Researcher: The target is a DUF1643 domain-containing protein from Betaproteobacteria: MTVLRGTAESGASYSSCLRWRYLLWRRWDEAKPVANFLMLNPSTADERKLDPTCSRARDFAGRWGYGALVVTNVFAWRATDPAAMKAAKDPVGPENDAAIARAAREAAIVVCAWGNHGAHLERSARVVSLLKHAGLRLHALRLNGSGEPAHPLYLKAGLQPLRWAG

The starting binder is a nanobody: ELQLVESGGGLVQAGGSLTVSCAASGDILSRISMGWSRQAPGKERELVAEIYVQGNTIYADTVKGRFTISRDNAKNTLYLQMNSLKPEDTAMYYCAARRFSPSFPGPYHWGQGTQVTVSG

Backbone model:
């Protein structure tokens, strides 16, 4: 069972135990479309405040002309560092695939930005397969040397999303 | 602000075809998910077809291969082409749009429906 917190404009969706965060959203212009950033795993952002990564994603989406951000993650386990996330018994979360698919279907653009750690447990490949089977187009800001889409923190503010075959 | 008006329903013979339409007010059709649901007397409303923001579609198993959802963003209109109609397709057909609002996930906004009756 999931728990929603916050408002229509600023909120998040969690498991009932609060260990998994499935969605984080912000809306600032209801006349404009939704951008979905699909990243690694939740850190400290919640329904009331953003962390640096989610703030960067919001700034990108705003600059590109979108009116809302929805953040999803390849792993829904809340942790401040990747090692803690990787050590979790179930870092993905039982409702996370459904949350990823729902957010992506409602978005005008899906920006993949989970970084190299997204390959843990073959997760990035499974998420790409899920989204491509749903007929969704994917974008990335930049690809790392590994071929994984780069995390948005520290990327240049002027980047545009590029179509990515996955 | 957003208004959805269905049309094109009617009486049709089993095996026949019919297209229902949904005209949307406003300029947001290409920015939201839209779909068709139906409700037969005494039954719960069920999803028939959905078209997502990027244009990909899904269908209920009971209509797959017979029904086609589409939209014309320039005309701000959603369509459902129904072929090989059966009496069990008789229902009120509702257009639905994910309300364009700051909330996410936003609730559906519904039209008032158009009746499709399949005889025979």
């Amino acid at each position: 069972m999931t728990v929603l917190r916050g408002t229509a404009e600023s909120g998040a969706s969690y498991s009932s135990c609060l260990r998994w965060r499935y969605l984080l959203w912000r809306r600032w212009d209801e006349a404009k479309p939704v951008a979905n950033f699909l990243m690694l795993n939740p850190s400290t952002a919640d329904e009331r405040k953003l962390d640096p990564t989610c703030s960067r994603a919001r700034d990108f989406a705003g600059r590109w002309g979108y009116g809302a951000l929805v953040v999803t993650n390849v792993f829904a386990w809340r942790a401040t560092d990747p090692a803690a996330m990787k050590a979790a018994k179930d870092p993905v979360g039982p409702e996370n695939d459904a949350a990823i698919a729902r957010a992506a279907r409602e978005a005008a653009i899906v920006v993949c930005a989970w970084g190299n750690h997204g390959a843990h447990l073959e997760r990035s490949a499974r998420v790409v397969s899920l989204l491509k089977h749903a007929g969704l187009r994917l974008h990335a800001l930049r690809l790392n040397g590994s071929g994984e889409p780069a995390h948005p923190l520290y990327l240049k503010a002027g980047l545009q999303p590029l179509r990515w075959a996955g | 602000e957003l208004q959805l008006v269905e049309s094109g329903g009617g009486l049709v013979q089993a095996g026949g075809s019919l297209t229902v339409s949904c005209a949307a007010s406003g300029d947001i059709l290409s920015r939201i998910s839209m779909g068709w649901s139906r409700q037969a007397p005494g039954k719960e409303r069920e999803l028939v077809a959905e078209i997502y923001v990027q244009g990909n579609t899904i269908y209920a198993d009971t209509v797959k291969g017979r029904f086609t959802i589409s939209r014309d963003n320039a005309k701000n209109t959603l369509y459902l082409q129904m072929n090989s109609l059966k009496p069990e397709d008789t229902a009120m057909y509702y257009c639905a749009a994910r309300r364009f609002s700051p909330s996410f996930p936003g609730p559906y906004h519904w039209g008032q429906g158009t009746q499709v009756t399949v005889s025979g």

Where do they meet?

Modeller: The site spans the target's helical R102, R105 and E106, strand residues W25, R27 and V70, and loops around P33, A107 and R137. Initially, binder S33 and R98 engage target E106, while CDR2 reaches target R105 and R137. Numbering is sequential along each chain, with no antibody scheme. Every structure and binding verdict here is computed rather than measured.

Researcher: Is F to W at position 100 with S to D at 103, both in CDR3, worth synthesizing for tighter binding?

Modeller: Probably not; predicted binding is unchanged. F100 grazes target R27, whereas the larger tryptophan rests against W25, R27, V70 and E106. D103 only brushes target L4. The added contact brings no evident benefit.

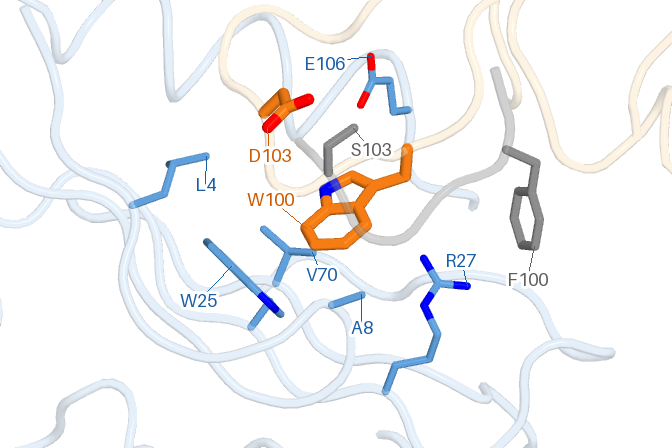
Mutations to W100 and D103 near target W25 and E106, with overlaid old side chains gray, new ones orange and the target blue. Throughout, dashed lines are the polar contacts of just the one model drawn; a bond that most other predictions lack is treated as absent in the text.

Researcher: Is R to H at 98 with S to W at 103, in CDR3, bad news?

Modeller: No, the prediction is neutral. W103 gains packing on target L4, G6 through A8 and W25. H98 loses the salt bridge to target E106 but also the like charge beside R102. These effects may cancel.

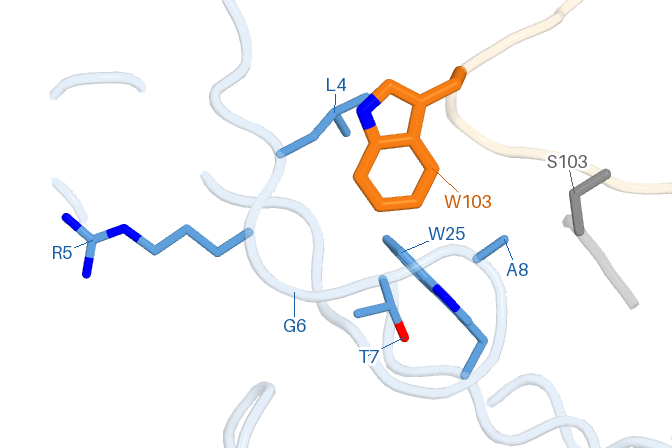
S to W at 103, old binder overlaid, near target L4, A8 and W25.

Researcher: Will the target be bound less tightly after S to V at 33 in CDR1 and I to N at 58 in CDR2?

Modeller: No, more tightly in the model, making this candidate the incumbent. Valine trades a hydrogen bond to target E106 for packing, while neither residue at 58 makes steady contact. Valine may suit glutamate's carbon stem, but neither mutation is isolated.

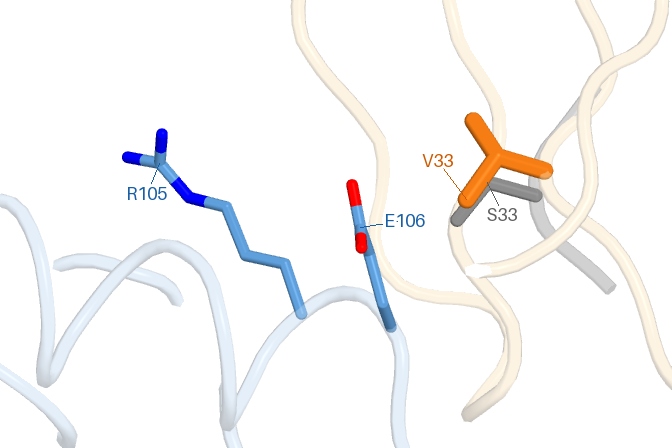
S to V at 33 beside target R105 and E106.

Researcher: On that background, does F to W at 100 with S to D at 103 gain binding?

Modeller: No, it loses predicted binding. F100 already lies against target V70 and E106; tryptophan adds W25, and position 103 stays marginal. These contacts don't explain the loss.

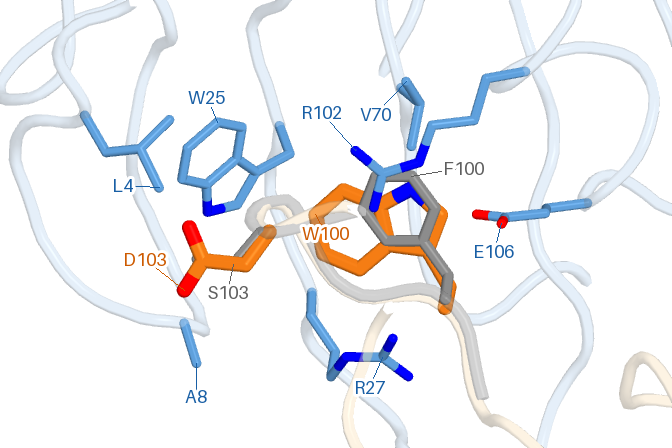
Mutations to W100 and D103 near target L4, W25 and V70.

Researcher: Is S to T at 101 with F to P at 104, in CDR3, worth making?

Modeller: No, it is predicted to bind worse. T101 keeps the backbone hydrogen bond to target R102, but proline only skims that arginine, so losing phenylalanine's packing may be the cost.

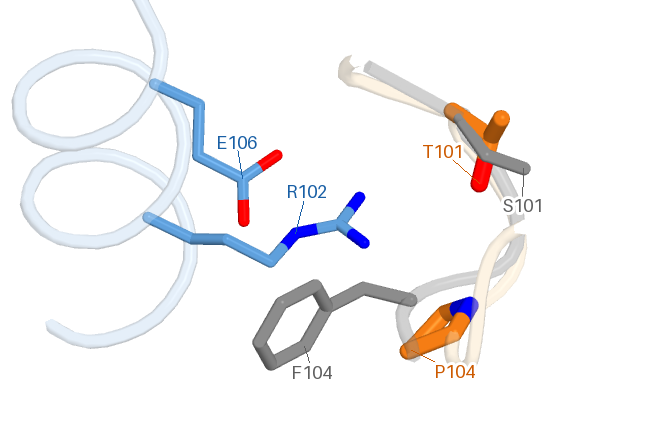
Mutations to T101 and P104 near target R102 and E106.

Researcher: Are R to K at 31, V to S at 33 and CDR3's R to P at 99 bad news?

Modeller: Yes, modelled binding suffers. K31 still bonds to target A31 but stops packing there and on P33. S33 exchanges target E106 packing for a bond to R105's backbone. P99 loses a faint touch on target E30 and may distort CDR3, since binder S101 loses its hydrogen bond.

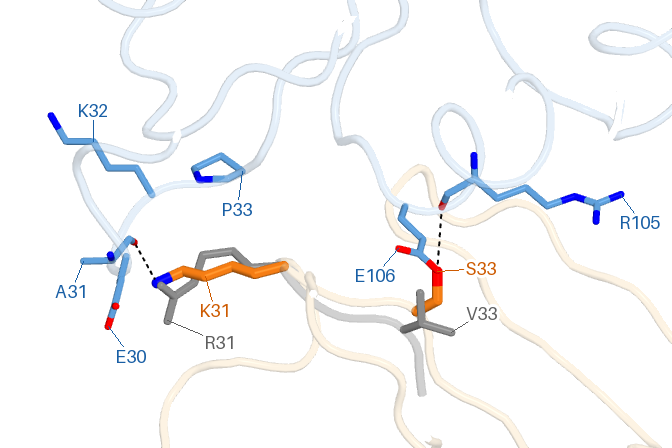
Mutations to K31 and S33 near target A31, P33 and R105.

Researcher: Does binding loosen with R to I at 31, F to W at 100 and F to P at 104?

Modeller: No, it is predicted to be far tighter, and this becomes the incumbent. I31 gives up arginine's contacts. W100 keeps the packing on target V70 and E106, adds W25, and hydrogen-bonds to E106 and, through its backbone, R27. P104 stays against target R102. Tryptophan's ring NH offers a donor phenylalanine lacks, but W100 and P104 each appear in earlier losses, so the combination seems to matter.

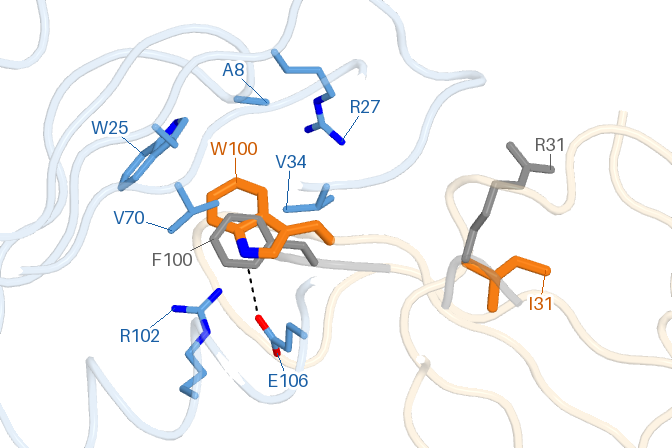
Mutations to W100 and I31, with target W25, R27, V70 and E106.

Researcher: Do N to H at 56 in CDR2, plus P to I at 102 and S to T at 103 in CDR3, gain binding?

Modeller: No, computed binding falls sharply. H56 leans on target R105, abandoning asparagine's bond to the A134 backbone. The CDR3 mutations preserve their contacts, though proline's rigidity may be missed.

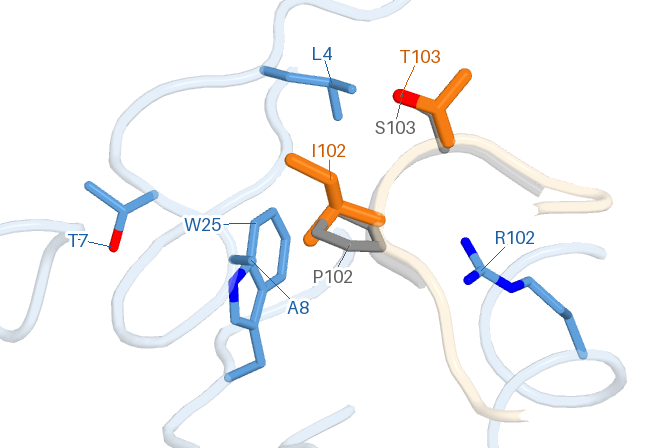
Mutations to I102 and T103 near target L4, A8 and W25.

Researcher: Is L to W at 29 in CDR1 with Q to W at 54 in CDR2 worth synthesizing?

Modeller: No, expected binding is far worse, with no reliable placement. L29 is peripheral, but Q54 bonds to the target backbone at A104, A107 and R137, a network bulky tryptophan probably cannot reproduce.

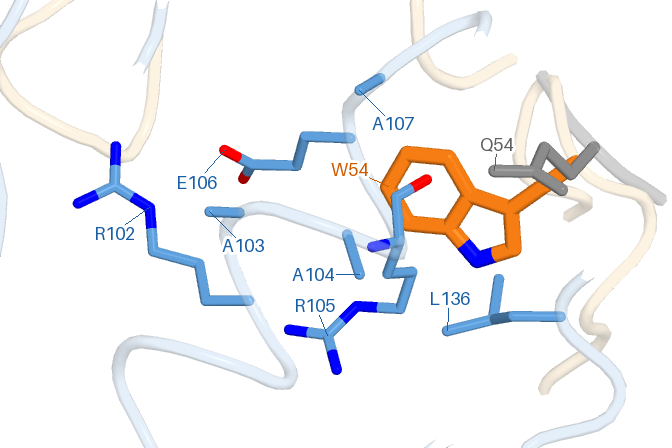
Q to W at 54, overlaid on the earlier pose, near target A104, A107 and L136.

Researcher: Are D to Q at 27 in CDR1, plus V to A at 53 and N to P at 56 in CDR2, bad news?

Modeller: No, predicted binding holds level, and the incumbent stays. Q27 settles against target A31, while the smaller A53 loses packing on target A107 and A108. P56 replaces the bond to target A134 with packing on G135 and L136, which may compensate.

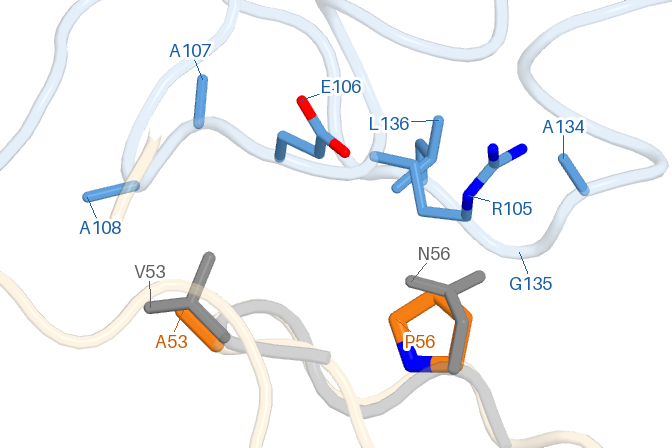
Mutations to P56 and A53 near target A107, G135 and L136.

Researcher: Is the target held less tightly after N to F at 56, R to L at 99 and S to K at 101?

Modeller: Yes, far less tightly in the model. F56 lies against target R105 and A134, but its ring cannot replace the hydrogen bond. L99 makes no steady contact, and K101 retains its backbone bond. Binder W100 also loses its hold on target E106, which may contribute.

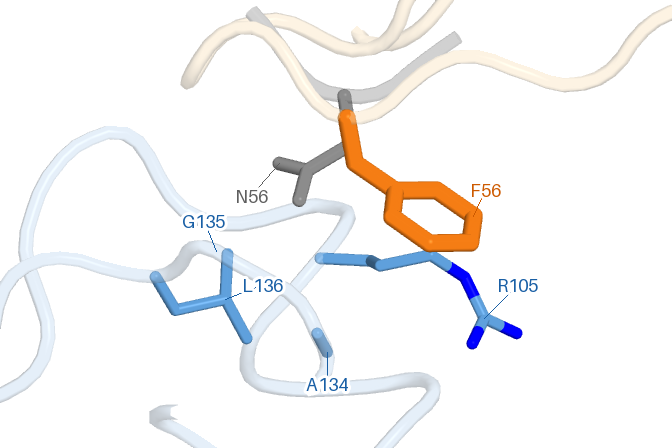
N to F at 56 beside target R105 and A134.

Researcher: Does W to Y at 100 with P to M at 104 count as a gain?

Modeller: No, it is a large predicted loss. Tyrosine reaches target V34 and keeps V70 and R27, but loses W25 and E106. M104 leaves target R102. An aromatic ring alone may be insufficient at 100.

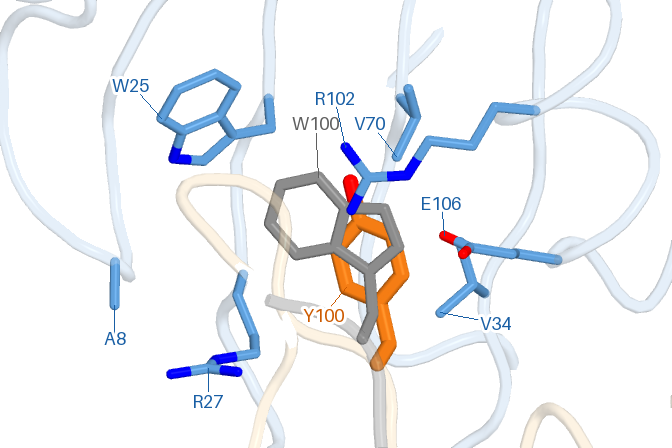
W to Y at 100 among target W25, V34, V70 and E106.

Researcher: Is I to Y at 32 with V to A at 33, in CDR1, worth making?

Modeller: No, it is expected to bind worse. Y32 loses isoleucine's packing on target E106, perhaps because the ring fits poorly. Binder position 33 has no steady contact either way.

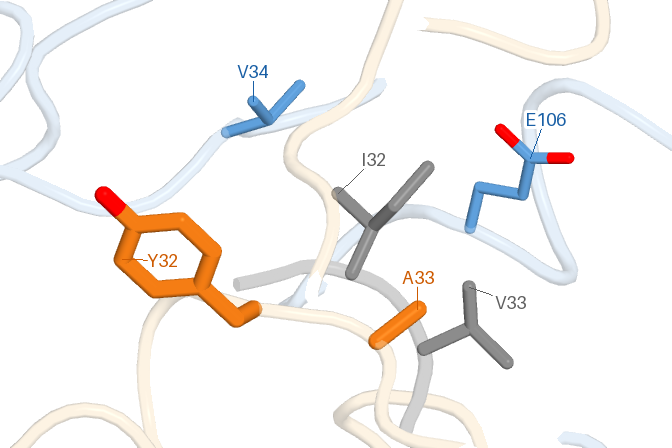
Mutations to Y32 and A33 near target V34 and E106.

Researcher: Are Y to M at 52 and Q to V at 54 in CDR2, with W to H at 100, bad news?

Modeller: Yes, predicted binding suffers greatly, and the pose is uncertain. Y52's ring against target R105 and E106, Q54's amide and W100's broad surface all go together, so blame can't be divided.

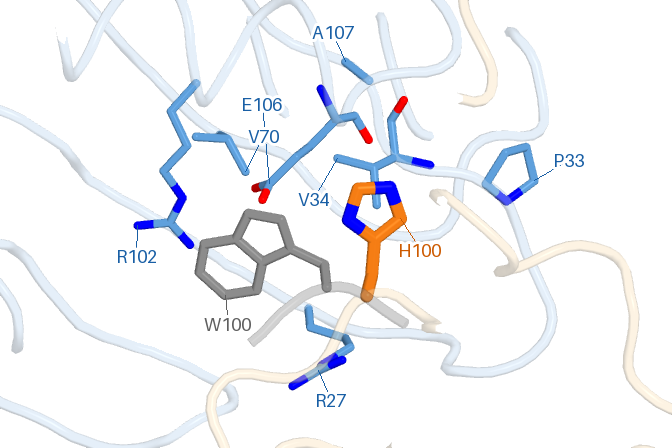
W to H at 100, overlaid on the earlier pose, near target R27, V70 and E106.

Researcher: Does binding weaken after Y to L at 52 and N to S at 56?

Modeller: Yes, in the prediction. Leucine keeps target R105 but loses E106. Serine drops the bond to target A134, perhaps being too short.

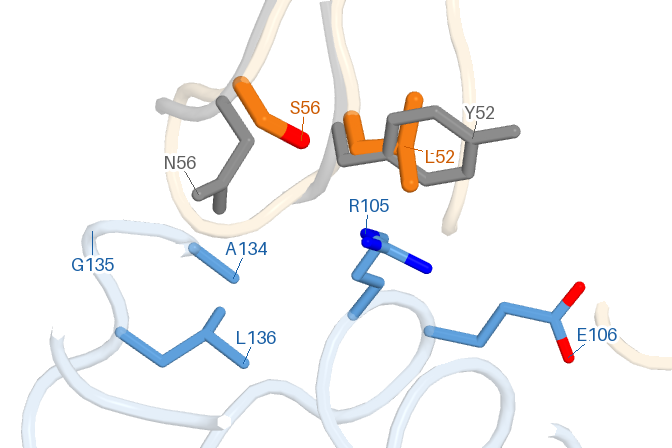
Mutations to L52 and S56 near target R105, E106 and A134.

Researcher: Is W to Y at 100 with S to W at 103 a gain-of-binding candidate?

Modeller: No, modelled binding drops steeply. W103 gains packing on target L4, W25 and R102, but Y100 again lacks the contacts with target W25 and E106. Extra bulk nearby apparently cannot compensate.

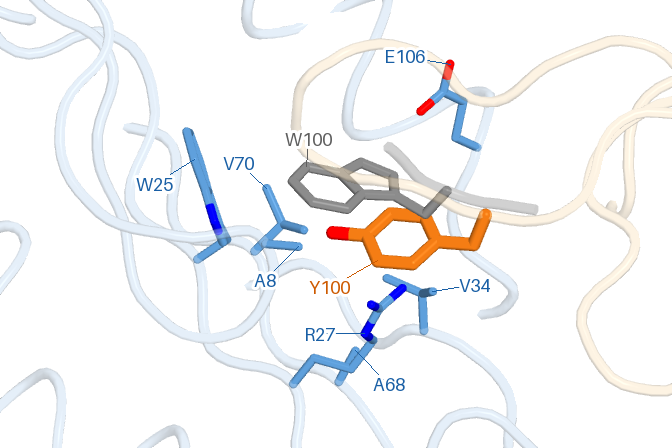
W to Y at 100 near target W25, R27, V70 and E106.

Researcher: Are I to R at 32, V to K at 53 and W to I at 100 worth synthesizing together?

Modeller: No, predicted binding is far worse, with no dependable pose. Long, charged side chains replace compact ones that sit against target E106, A107 and A108, and tryptophan's donor disappears. Any of these could contribute.

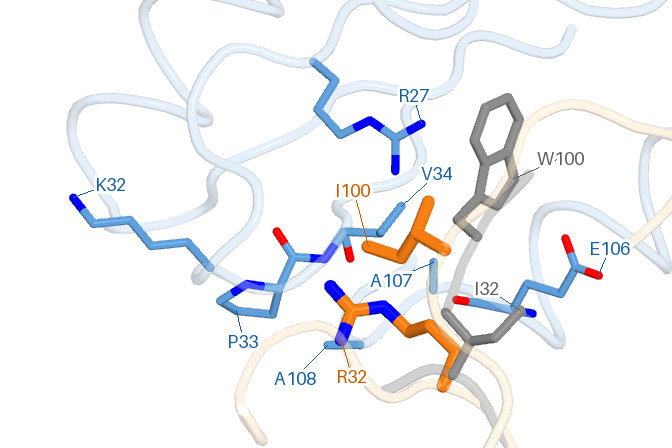
Mutations to I100 and R32, overlaid on the earlier pose, near target R27, V34 and E106.

Researcher: Are L to M at 29, Q to F at 54 and P to H at 104 bad news?

Modeller: Yes, computed binding suffers badly, and the binder cannot be placed with confidence. Phenylalanine lacks Q54's hydrogen-bonding amide, a plausible cause, though replacing proline against target R102 may also matter.

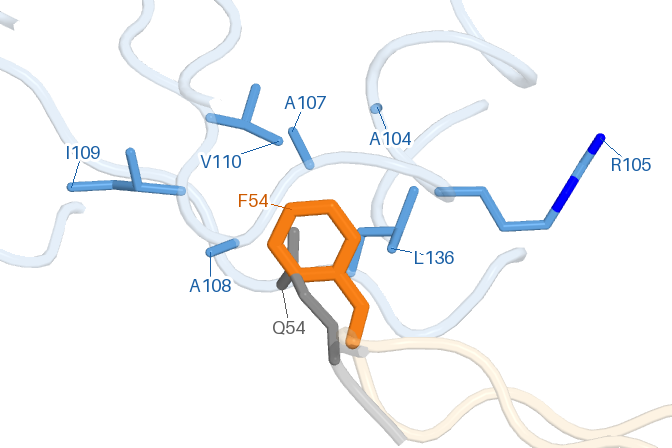
Q to F at 54, overlaid on the earlier pose, near target A104, A107 and L136.

Researcher: Which design is best overall?

Modeller: The incumbent carrying I31, V33, N58, W100 and P104 has a confident modelled interface and is predicted to bind far better than the start: ELQLVESGGGLVQAGGSLTVSCAASGDILSIIVMGWSRQAPGKERELVAEIYVQGNTNYADTVKGRFTISRDNAKNTLYLQMNSLKPEDTAMYYCAARRWSPSPPGPYHWGQGTQVTVSG

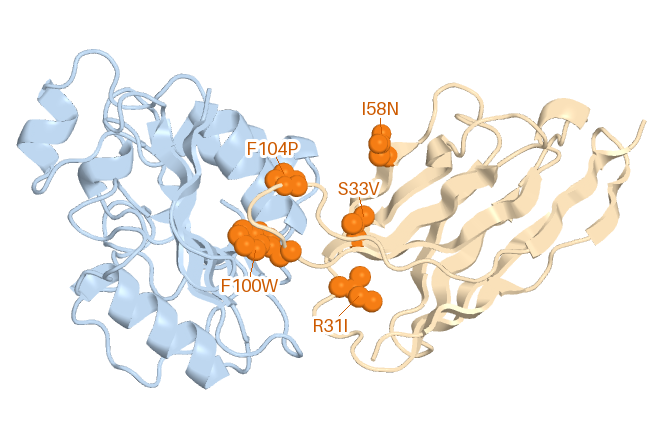
The final complex, with the target pale blue, the binder pale orange and side chains changed from the start as orange spheres.

Researcher: What does this target want from a binder?

Modeller: The predictions favor two apparent anchors: tryptophan at 100, packing on target W25 and V70 while bonding to E106, and glutamine at 54, whose amide suits exposed target backbone. Around them, they favor compact hydrophobic residues at binder 32 and 53, tyrosine at 52 against target R105, and prolines at binder 102 and 104. Asparagine suits 56, though proline is tolerated in one combination.

They disfavor candidates that replace either anchor or put large rings at binder 32 or 56, and added bulk at 103 shows no benefit. Because every candidate combines mutations, these preferences for individual positions remain inferences.